Engineer: The target is a pentatricopeptide repeat-containing protein from fabids: MTFDTLISCACEHSQEEAALKLLKKMEEDSCKPGVHTYAPLLKICCRKKRMKVLYFLLDHMFKNDVSIEVGTYSLLVRGLCKNGKLENACSFFEEMVLKGFVPKDSTYKMLIEELQVKGMEKEKKHIEKLMLQAKEKPNV

The starting antibody Fv, numbered sequentially along each chain, is: VH: QVQLQQSAAELARPGASVKMSCKASGYTSSRAIIHWIKQRPGQGLEWIGYIIFLSGKTEYNQKFRDKTTLTADKSSSTAYMQLSSLTSEDSAVYYCARMNYFFHNLEYWGQGTLVTVSA VL: QAVVTQESALTTSPGETVTLTCRSSTGALADDYYANWVQEKPDHLFTGLIGGDNDRNPGVPARFSGSLIGDKAALTITGAQTEDEAIYFCALTHRRRAVFGGGTKLTVL

Here is the predicted structure of the unmutated complex.
């Protein structure tokens, strides 16, 4: 049974501490984590509002040069929005567009609504511009 | 470890422009946020602005918006700050500092670039 | 624009606990504000200590801790050491924009 399978299983049963220990063991065994390793961990951290653990995992992903897929971008933007971390949500939304992905309308509307509630007009206008750009030049 | 190496001291005349650099080394700089800070003797630290390498997005302290231009080159992991229309009030040490993308820490600081503006 | 105020100087002794404070002129801060603490040692050597509320940078000793409550950020050094003699700057950040305090000179006798 692979590390990715075990980590996903632990996350499905809300055992994030066990999943984190498996990630640590994966590295000790010289197995390189990939995007599929991190995705279930990121999801459970957003759901359980474990923001410091989420940030540790994201920093860990950056240090290992792990690329982020469109589904993971959507998960992060929505999760950060629901946890009130709007600056980071905007940053991942922008990164998604710059990499050529087109955000789903539901993800876009969630972010725009939260930015409006918080009075972040400069950020809101930037996100609106990015969404327009993404729709007009999909798949560059 | 991450290190920020800033360019050498600048001596300039009033009215001129200077452009200084801040080269990041260590782990990836694609998501780096580089802040620029001014220190005059006896004045403490003043925040100038930041740039995000990935997008080129900038933010400025309003005081410095007409004075400064921030740019970045992702391929060389180097951020730049240009100061224009120099006056004696621009004589200072200018620091770059890397903010952690997620924890918002100003973790690593460059050694500073001294700018001296003399008539 | 907010003004961030710090003590100008503090004196402590090795082994003592000392707390440096940092206040915003705008009163109580929302939960999307962060406090940064930066140490300046001789020859303009700046080291980031604490970010967020209490996130120590790598390599920063555990004796350093931070908090942000209301309009007040604090840096606590539990068991001060002679090498902790330095100038400490507070920066309050909001939406990645920063405002620096005037710095506190800490003397360890």
């Amino acid at each position: 049974m692979t590390f990715d399978t075990l980590i996903s299983c632990a996350c499905e049963h809300s055992q994030e501490e066990a999943a984190l220990k498996l990630l640590k063991k994966m590295e000790e065994d010289s197995c390189k984590p990939g995007v599929h390793t991190y995705a279930p961990l990121l999801k459970i951290c957003c759901r359980k509002k474990r923001m410091k653990v989420l940030y540790f995992l994201l920093d860990h992903m950056f240090k290992n040069d792990v690329s982020i897929e469109v589904g993971t971008y959507s998960l992060l933007v929505r999760g950060l929005c629901k946890n009130g971390k709007l600056e980071n949500a905007c940053s991942f939304f922008e990164e998604m567009v710059l990499k050529g992905f087109v955000p789903k309308d539901s993800t876009y509307k969630m972010l725009i609504e939260e930015l409006q509630v918080k009075g972040m007009e400069k950020e809101k206008k930037h996100i609106e511009k990015l969404m327009l750009q993404a729709k007009e030049k999909p798949n560059v | 470890q991450v290190q920020l190496q800033q360019s050498a001291a600048e001596l300039a005349r009033p009215g001129a422009s200077v452009k200084m650099s801040c080269k990041a080394s260590g782990y990836t700089s694609s998501r780096a946020i580089i802040h620029w800070i001014k220190q005059r003797p006896g004045q403490g630290l003043e925040w100038i602005g930041y740039i995000i390498f990935l997008s080129g997005k900038t933010e400025y302290n309003q005081k410095f918006r007409d004075k400064t231009t921030l740019t970045a080159d992702k391929s060389s992991s180097t951020a730049y700050m240009q100061l224009s229309s120099l006056t004696s009030e621009d004589s200072a040490v200018y620091y770059c500092a890397r903010m952690n993308y997620f924890f918002h820490n100003l973790e690593y600081w460059g050694q500073g670039t001294l700018v001296t503006v003399s008539a | 624009q907010a003004v961030v105020t710090q003590e100008s100087a503090l004196t402590t002794s090795p082994g003592e606990t000392v707390t440096l404070t940092c206040r915003s002129s705008t009163g109580a801060l929302a939960d999307d504000y962060y406090a940064n603490w930066v140490q300046e040692k001789p020859d303009h050597l700046f080291t980031g200590l604490i970010g967020g509320d209490n996130d120590r940078n790598p390599g920063v000793p555990a004796r350093f801790s931070g908090s942000l409550i209301g309009d007040k950020a604090a840096l606590t050094i539990t068991g001060a050491q002679t090498e902790d003699e330095a100038i400490y700057f507070c920066a309050l950040t909001h939406r990645r924009r920063a405002v620096f305090g005037g710095g506190t000179k800490l003397t360890v006798l």

Analyst: All structures and binding outcomes here are computed, not measured.

Engineer: What does round one, heavy-chain p.Arg31Asp with light-chain p.Arg96Gln, do to the starting design?

Analyst: It brings a large predicted loss, with no reliable pose. Heavy-chain Arg31 originally rests against target Phe62 and forms a salt bridge with Glu95, which aspartate would probably repel. Light-chain Arg96 hydrogen-bonds to target Asn88 and Ser91, so either mutation could be responsible.

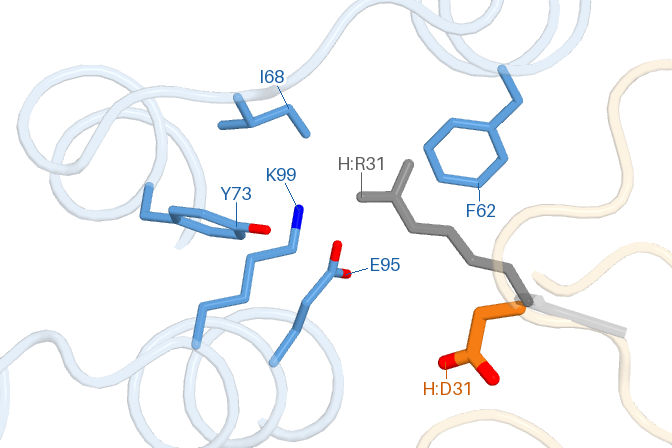
Heavy-chain p.Arg31Asp is overlaid on the earlier pose near target Phe62, Glu95 and Lys99, with the old side chain gray, the new orange and target residues blue. These views use one predicted model apiece and draw its polar contacts as dashes; a bond that most other predictions lack is treated as absent in the text.

Engineer: And heavy-chain p.Tyr101Phe with light-chain p.Asp32His?

Analyst: The prediction is essentially unchanged, so the start remains the incumbent. Heavy-chain Phe101 still leans on target Ser91, without tyrosine's hydrogen bond. Light-chain His32 removes a negative charge near target Glu87 but only grazes it. Small effects may cancel.

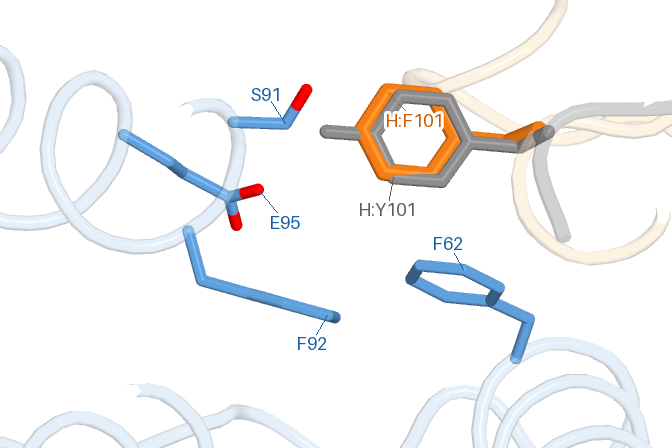
Heavy-chain p.Tyr101Phe is shown near target Ser91 and Phe92.

Engineer: What about heavy-chain p.Arg31Ser/p.Asn100Tyr?

Analyst: That is a predicted loss, and no dependable pose emerges. Serine cannot reproduce the arginine's salt bridge to target Glu95. In CDR-H3, Asn100 only brushes target Asp59, and a bulky ring may not fit there.

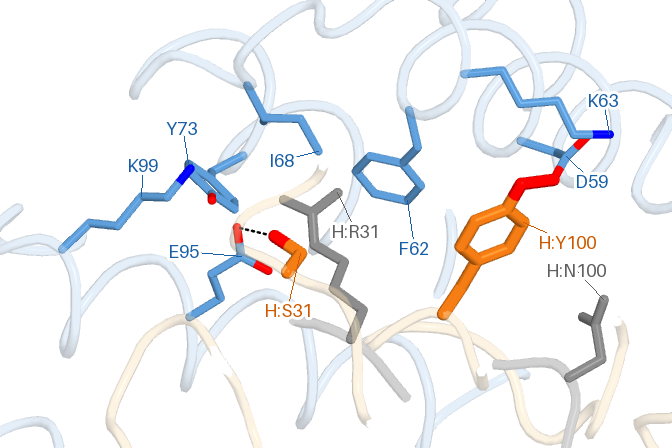
Heavy-chain p.Arg31Ser/p.Asn100Tyr is shown with target Asp59, Phe62 and Glu95.

Engineer: How does heavy-chain p.Arg31Lys/p.His104Phe fare?

Analyst: A predicted loss follows, with the placement uncertain. Lysine keeps the charge but lacks arginine's flat, multiply hydrogen-bonding tip, which may matter beside target Phe62 and Glu95. Alternatively, phenylalanine may be unwelcome where His104 lightly touches the target's polar Asn88.

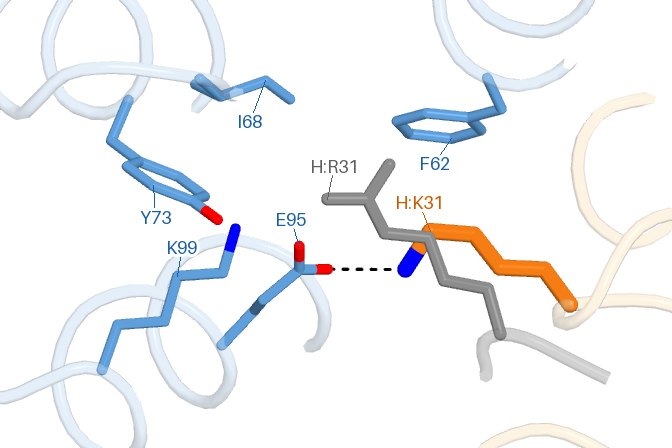
Heavy-chain p.Arg31Lys is shown near target Phe62 and Glu95.

Engineer: Round five pairs heavy-chain p.Leu54Ala with light-chain p.Arg95Gly.

Analyst: The pair gives a predicted loss and no trustworthy pose. Heavy-chain Leu54 lies against target Glu95, and light-chain Arg95 against target Glu87 and Met120. Shortening both presumably strips packing from two separate patches.

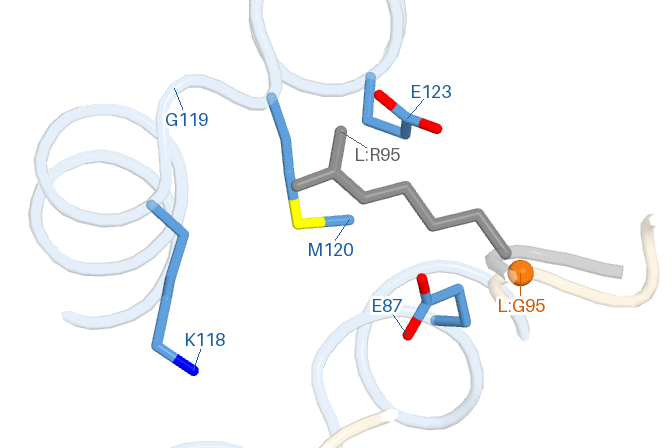
Light-chain p.Arg95Gly is shown near target Glu87 and Met120.

Engineer: And heavy-chain p.Tyr101Gly with light-chain p.Tyr34Ser?

Analyst: This is a predicted loss, without a settled pose. Glycine removes the ring that meets target Ser91 and may loosen CDR-H3. Light-chain Tyr34 has no consistent target contact here, though it could support neighboring loops.

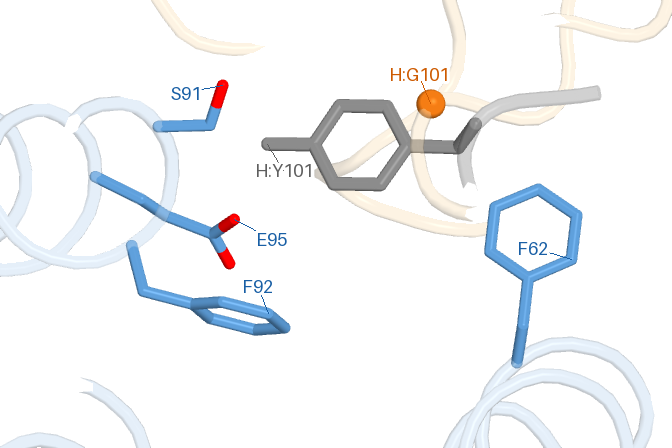
Heavy-chain p.Tyr101Gly is shown beside target Ser91 and Phe92.

Engineer: What happens with heavy-chain p.Ser30Glu/p.Tyr101Phe?

Analyst: It earns a predicted gain and becomes the incumbent. Where Ser30 made no lasting contact, Glu30 forms a salt bridge with target Lys99, despite sitting near the like-charged Glu95. Phe101 packs against target Phe92 as well as Ser91. Since phenylalanine was part of a neutral pair in round two, the glutamate plausibly helps, but it is never tested alone.

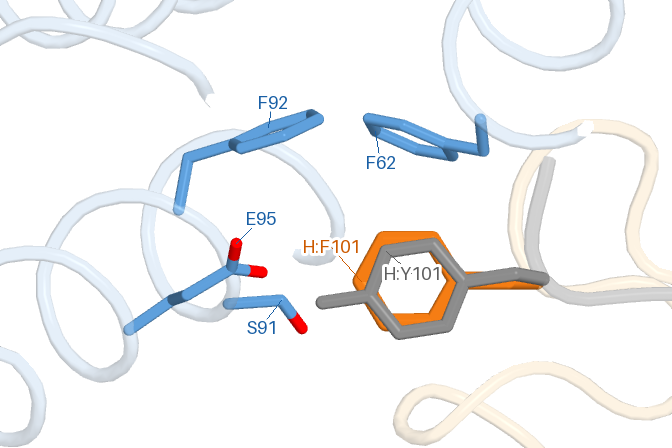
Heavy-chain p.Tyr101Phe is shown with target Phe62, Ser91 and Phe92.

Engineer: Building on that, what about heavy-chain p.Phe102Tyr/p.Phe103Gly?

Analyst: The predicted result is a draw, and the incumbent stays. In a shifted pose, Tyr102 keeps the contacts with target Tyr55, Leu58, Asp59 and Phe92, reaches Ile68, and hydrogen-bonds to Tyr73 and Glu95. However, Gly103 gives up packing against target Lys52 and Tyr55, and heavy-chain Glu30 loses its salt bridge, perhaps offsetting those additions.

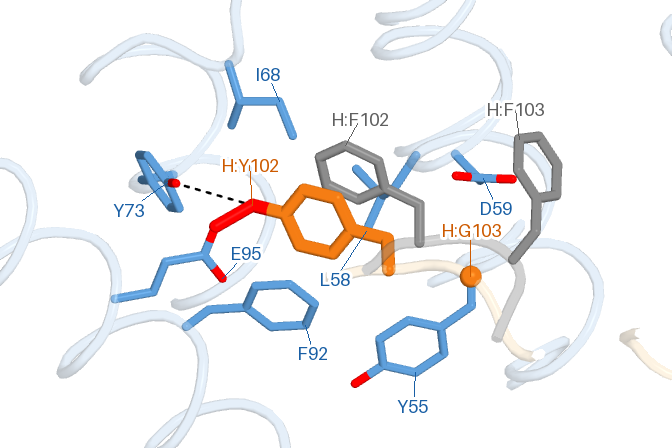
Heavy-chain p.Phe102Tyr/p.Phe103Gly is shown near target Tyr55, Tyr73 and Glu95, with the old binder overlaid on the new pose.

Engineer: And light-chain p.Arg95Lys/p.Arg96Leu?

Analyst: The predicted loss is large, and no convincing pose remains. In CDR-L3, leucine cannot make Arg96's hydrogen bonds to target Asn88 and Ser91, while lysine may cover target Glu87 and Met120 less well than Arg95.

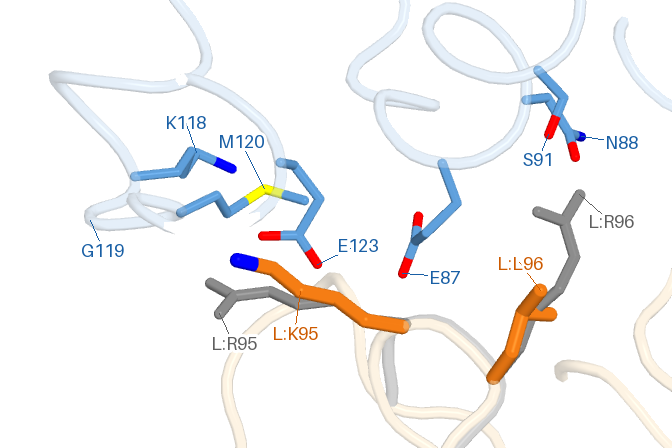
Light-chain p.Arg95Lys/p.Arg96Leu is overlaid on the earlier pose near target Glu87, Asn88, Ser91 and Met120.

Engineer: Round ten is heavy-chain p.Ile52Lys/p.Phe102Tyr.

Analyst: A large predicted gain makes it the new incumbent. In CDR-H2, Lys52 hydrogen-bonds to target Ser91, whereas isoleucine had no stable contact. As the pose shifts, Tyr102 keeps target Tyr55 and Phe92, trades Leu58 and Asp59 for Asn88 and Ser91, and also hydrogen-bonds to that serine. Heavy-chain Leu54 reaches target Leu98, although heavy-chain Glu59 loses its salt bridge to target Lys122. Polar tips seem to suit this part of the helix, but the two mutations share the credit.

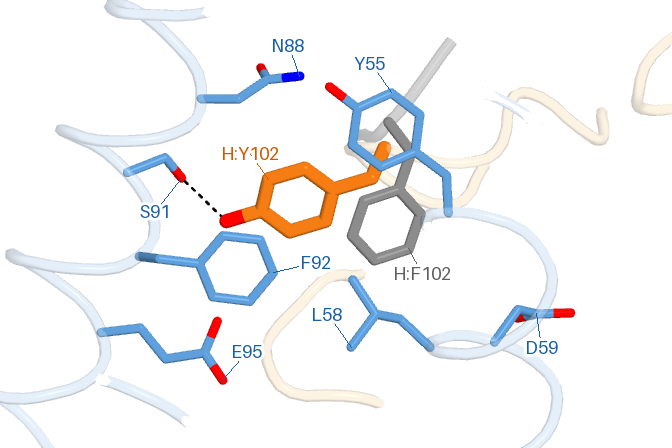
Heavy-chain p.Phe102Tyr is shown with target Tyr55, Asn88, Ser91 and Phe92.

Engineer: What comes of light-chain p.Tyr34Ile/p.Asp53Gly?

Analyst: A large predicted loss. In the incumbent, light-chain Tyr34 packs against the target's Lys52 and light-chain Asp53 pairs with its charge. Neither replacement holds a contact, the pose moves, and heavy-chain Lys52 loses its hydrogen bond to target Ser91. Those light-chain residues may help fix the orientation.

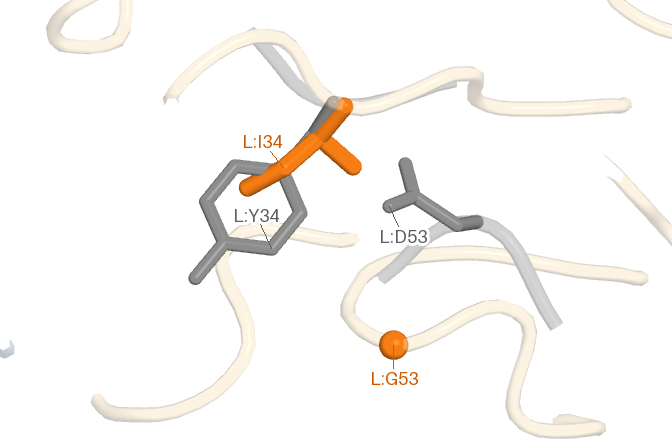
Light-chain p.Tyr34Ile/p.Asp53Gly is shown with the old binder overlaid on the new pose and no target residue near enough to draw.

Engineer: And heavy-chain p.Lys57Arg/p.Phe103Lys?

Analyst: They deliver a predicted gain, and both join the incumbent. Arg57 reaches target His126, where lysine had no regular partner. Phe103 lay against target Tyr55, Phe56 and Asp59; Lys103 keeps Tyr55 and forms a salt bridge with Asp59. Its long carbon chain and charged tip plausibly suit an aromatic ring beside an acid. The pose also adjusts, letting heavy-chain Lys52 and Ser55 engage target Glu94.

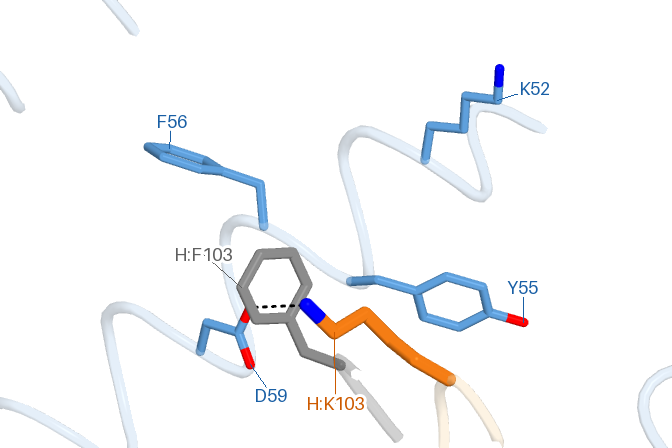
Heavy-chain p.Phe103Lys is shown near target Tyr55, Phe56 and Asp59.

Engineer: How about heavy-chain p.Arg31His with light-chain p.Arg96Tyr?

Analyst: The outcome is a large predicted loss. Heavy-chain His31 retains target Phe62 and hydrogen-bonds to Lys99, but forfeits the Glu95 salt bridge. Light-chain Arg96 by now pairs with target Glu87 and hydrogen-bonds to Ser91; tyrosine merely skims target Tyr55 in a shifted pose. Losing both charge pairs is a likely explanation.

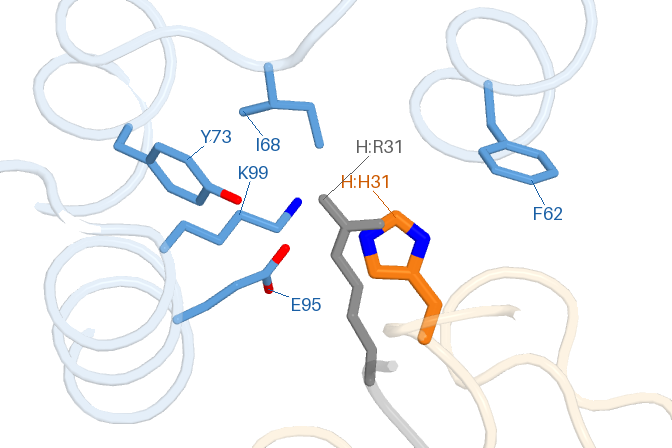
Heavy-chain p.Arg31His is shown with target Phe62, Glu95 and Lys99.

Engineer: And heavy-chain p.Glu59Pro with light-chain p.Arg96Ala?

Analyst: Together they cause a large predicted loss. Proline removes heavy-chain Glu59's salt bridge to target Lys122, present again in the incumbent, and could strain the backbone. Light-chain Ala96 offers only a backbone hydrogen bond to target Glu87, in place of arginine's salt bridge and its bond to Ser91.

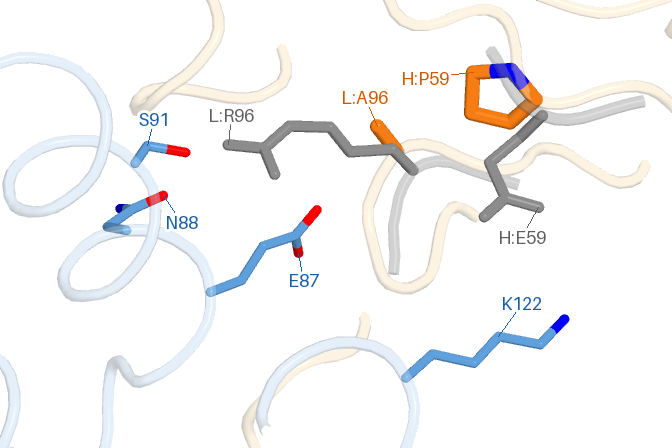
Light-chain p.Arg96Ala and heavy-chain p.Glu59Pro are shown near target Glu87, Ser91 and Lys122.

Engineer: What does heavy-chain p.Arg31Ser/p.Tyr102Glu do?

Analyst: It suffers a large predicted loss and yields no credible pose. Tyr102 now sits against target Tyr55, Leu58 and Phe62 and hydrogen-bonds to Asp59. Glutamate would probably fill that space poorly and repel the aspartate, while serine again cannot supply Arg31's salt bridge.

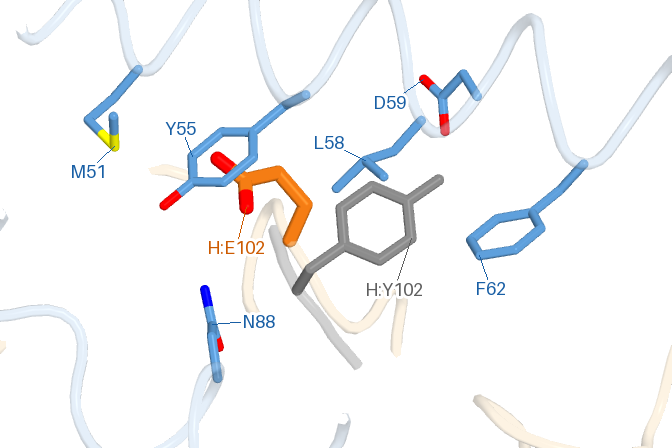
Heavy-chain p.Tyr102Glu is overlaid on the earlier pose near target Tyr55, Leu58, Asp59 and Phe62.

Engineer: And heavy-chain p.Lys103Thr with light-chain p.Arg96Tyr?

Analyst: Here the prediction is a large loss. Heavy-chain Thr103 scarcely reaches target Tyr55 and loses the Asp59 salt bridge. Light-chain Tyr96 packs against target Glu87 and hydrogen-bonds to Asn88, but offers no positive charge. Heavy-chain Lys52 also lets go of target Glu94, so weaker charge pairing may be the common cause.

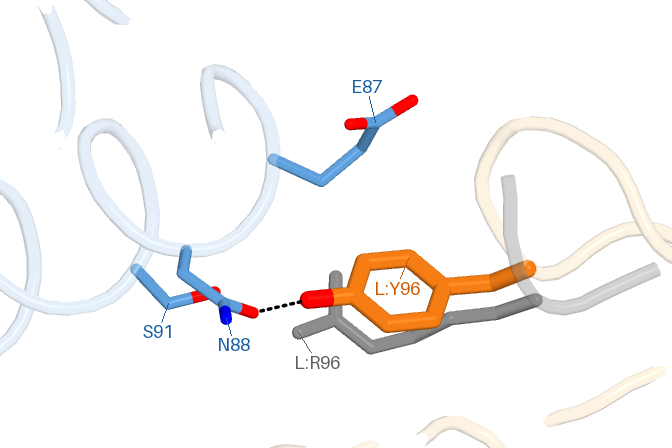
Light-chain p.Arg96Tyr is shown with target Glu87, Asn88 and Ser91.

Engineer: Which design is best overall?

Analyst: The round twelve design, a large predicted gain over the start with a confidently modelled interface. It carries heavy-chain p.Ser30Glu/p.Ile52Lys/p.Lys57Arg/p.Tyr101Phe/p.Phe102Tyr/p.Phe103Lys and an unchanged light chain: VH: QVQLQQSAAELARPGASVKMSCKASGYTSERAIIHWIKQRPGQGLEWIGYIKFLSGRTEYNQKFRDKTTLTADKSSSTAYMQLSSLTSEDSAVYYCARMNFYKHNLEYWGQGTLVTVSA VL: QAVVTQESALTTSPGETVTLTCRSSTGALADDYYANWVQEKPDHLFTGLIGGDNDRNPGVPARFSGSLIGDKAALTITGAQTEDEAIYFCALTHRRRAVFGGGTKLTVL

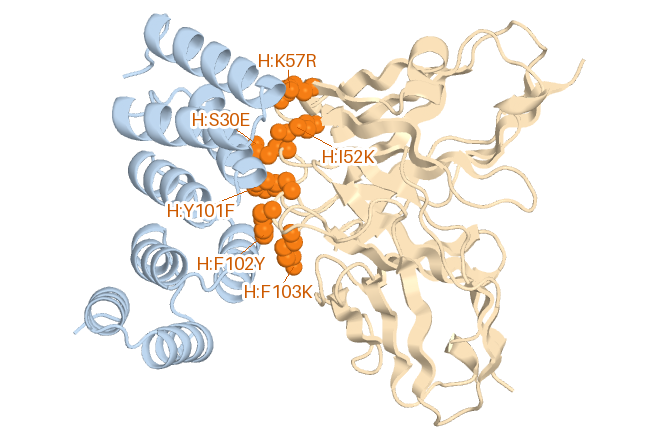
The whole final complex is shown with the target pale blue, the binder pale orange and the changed side chains as orange spheres.

Engineer: So what does this target want from a binder?

Analyst: The predictions favor an aromatic center surrounded by complementary charges. Heavy-chain Phe101 and Tyr102 cover target Tyr55, Leu58, Phe62 and Phe92, with the tyrosine also hydrogen-bonding to Asp59. Around them, positive side chains meet the target's acids: heavy-chain Arg31 with Glu95, Lys52 with Glu94 and Lys103 with Asp59, and light-chain Arg96 with Glu87. Heavy-chain Glu30 and Glu59 answer target Lys99 and Lys122. Longer side chains add packing: heavy-chain Leu54 on target Leu98, heavy-chain Arg57 on His126, and light-chain Arg95 on Met120.

The predictions argue against placing acids opposite acids, shrinking the ring at heavy-chain 101, or replacing light-chain Tyr34 and Asp53 together. Above all, they favor keeping heavy-chain Arg31 and light-chain Arg96. Every round that replaces either gives a predicted loss, although each also carries a second mutation, so their individual importance remains an inference.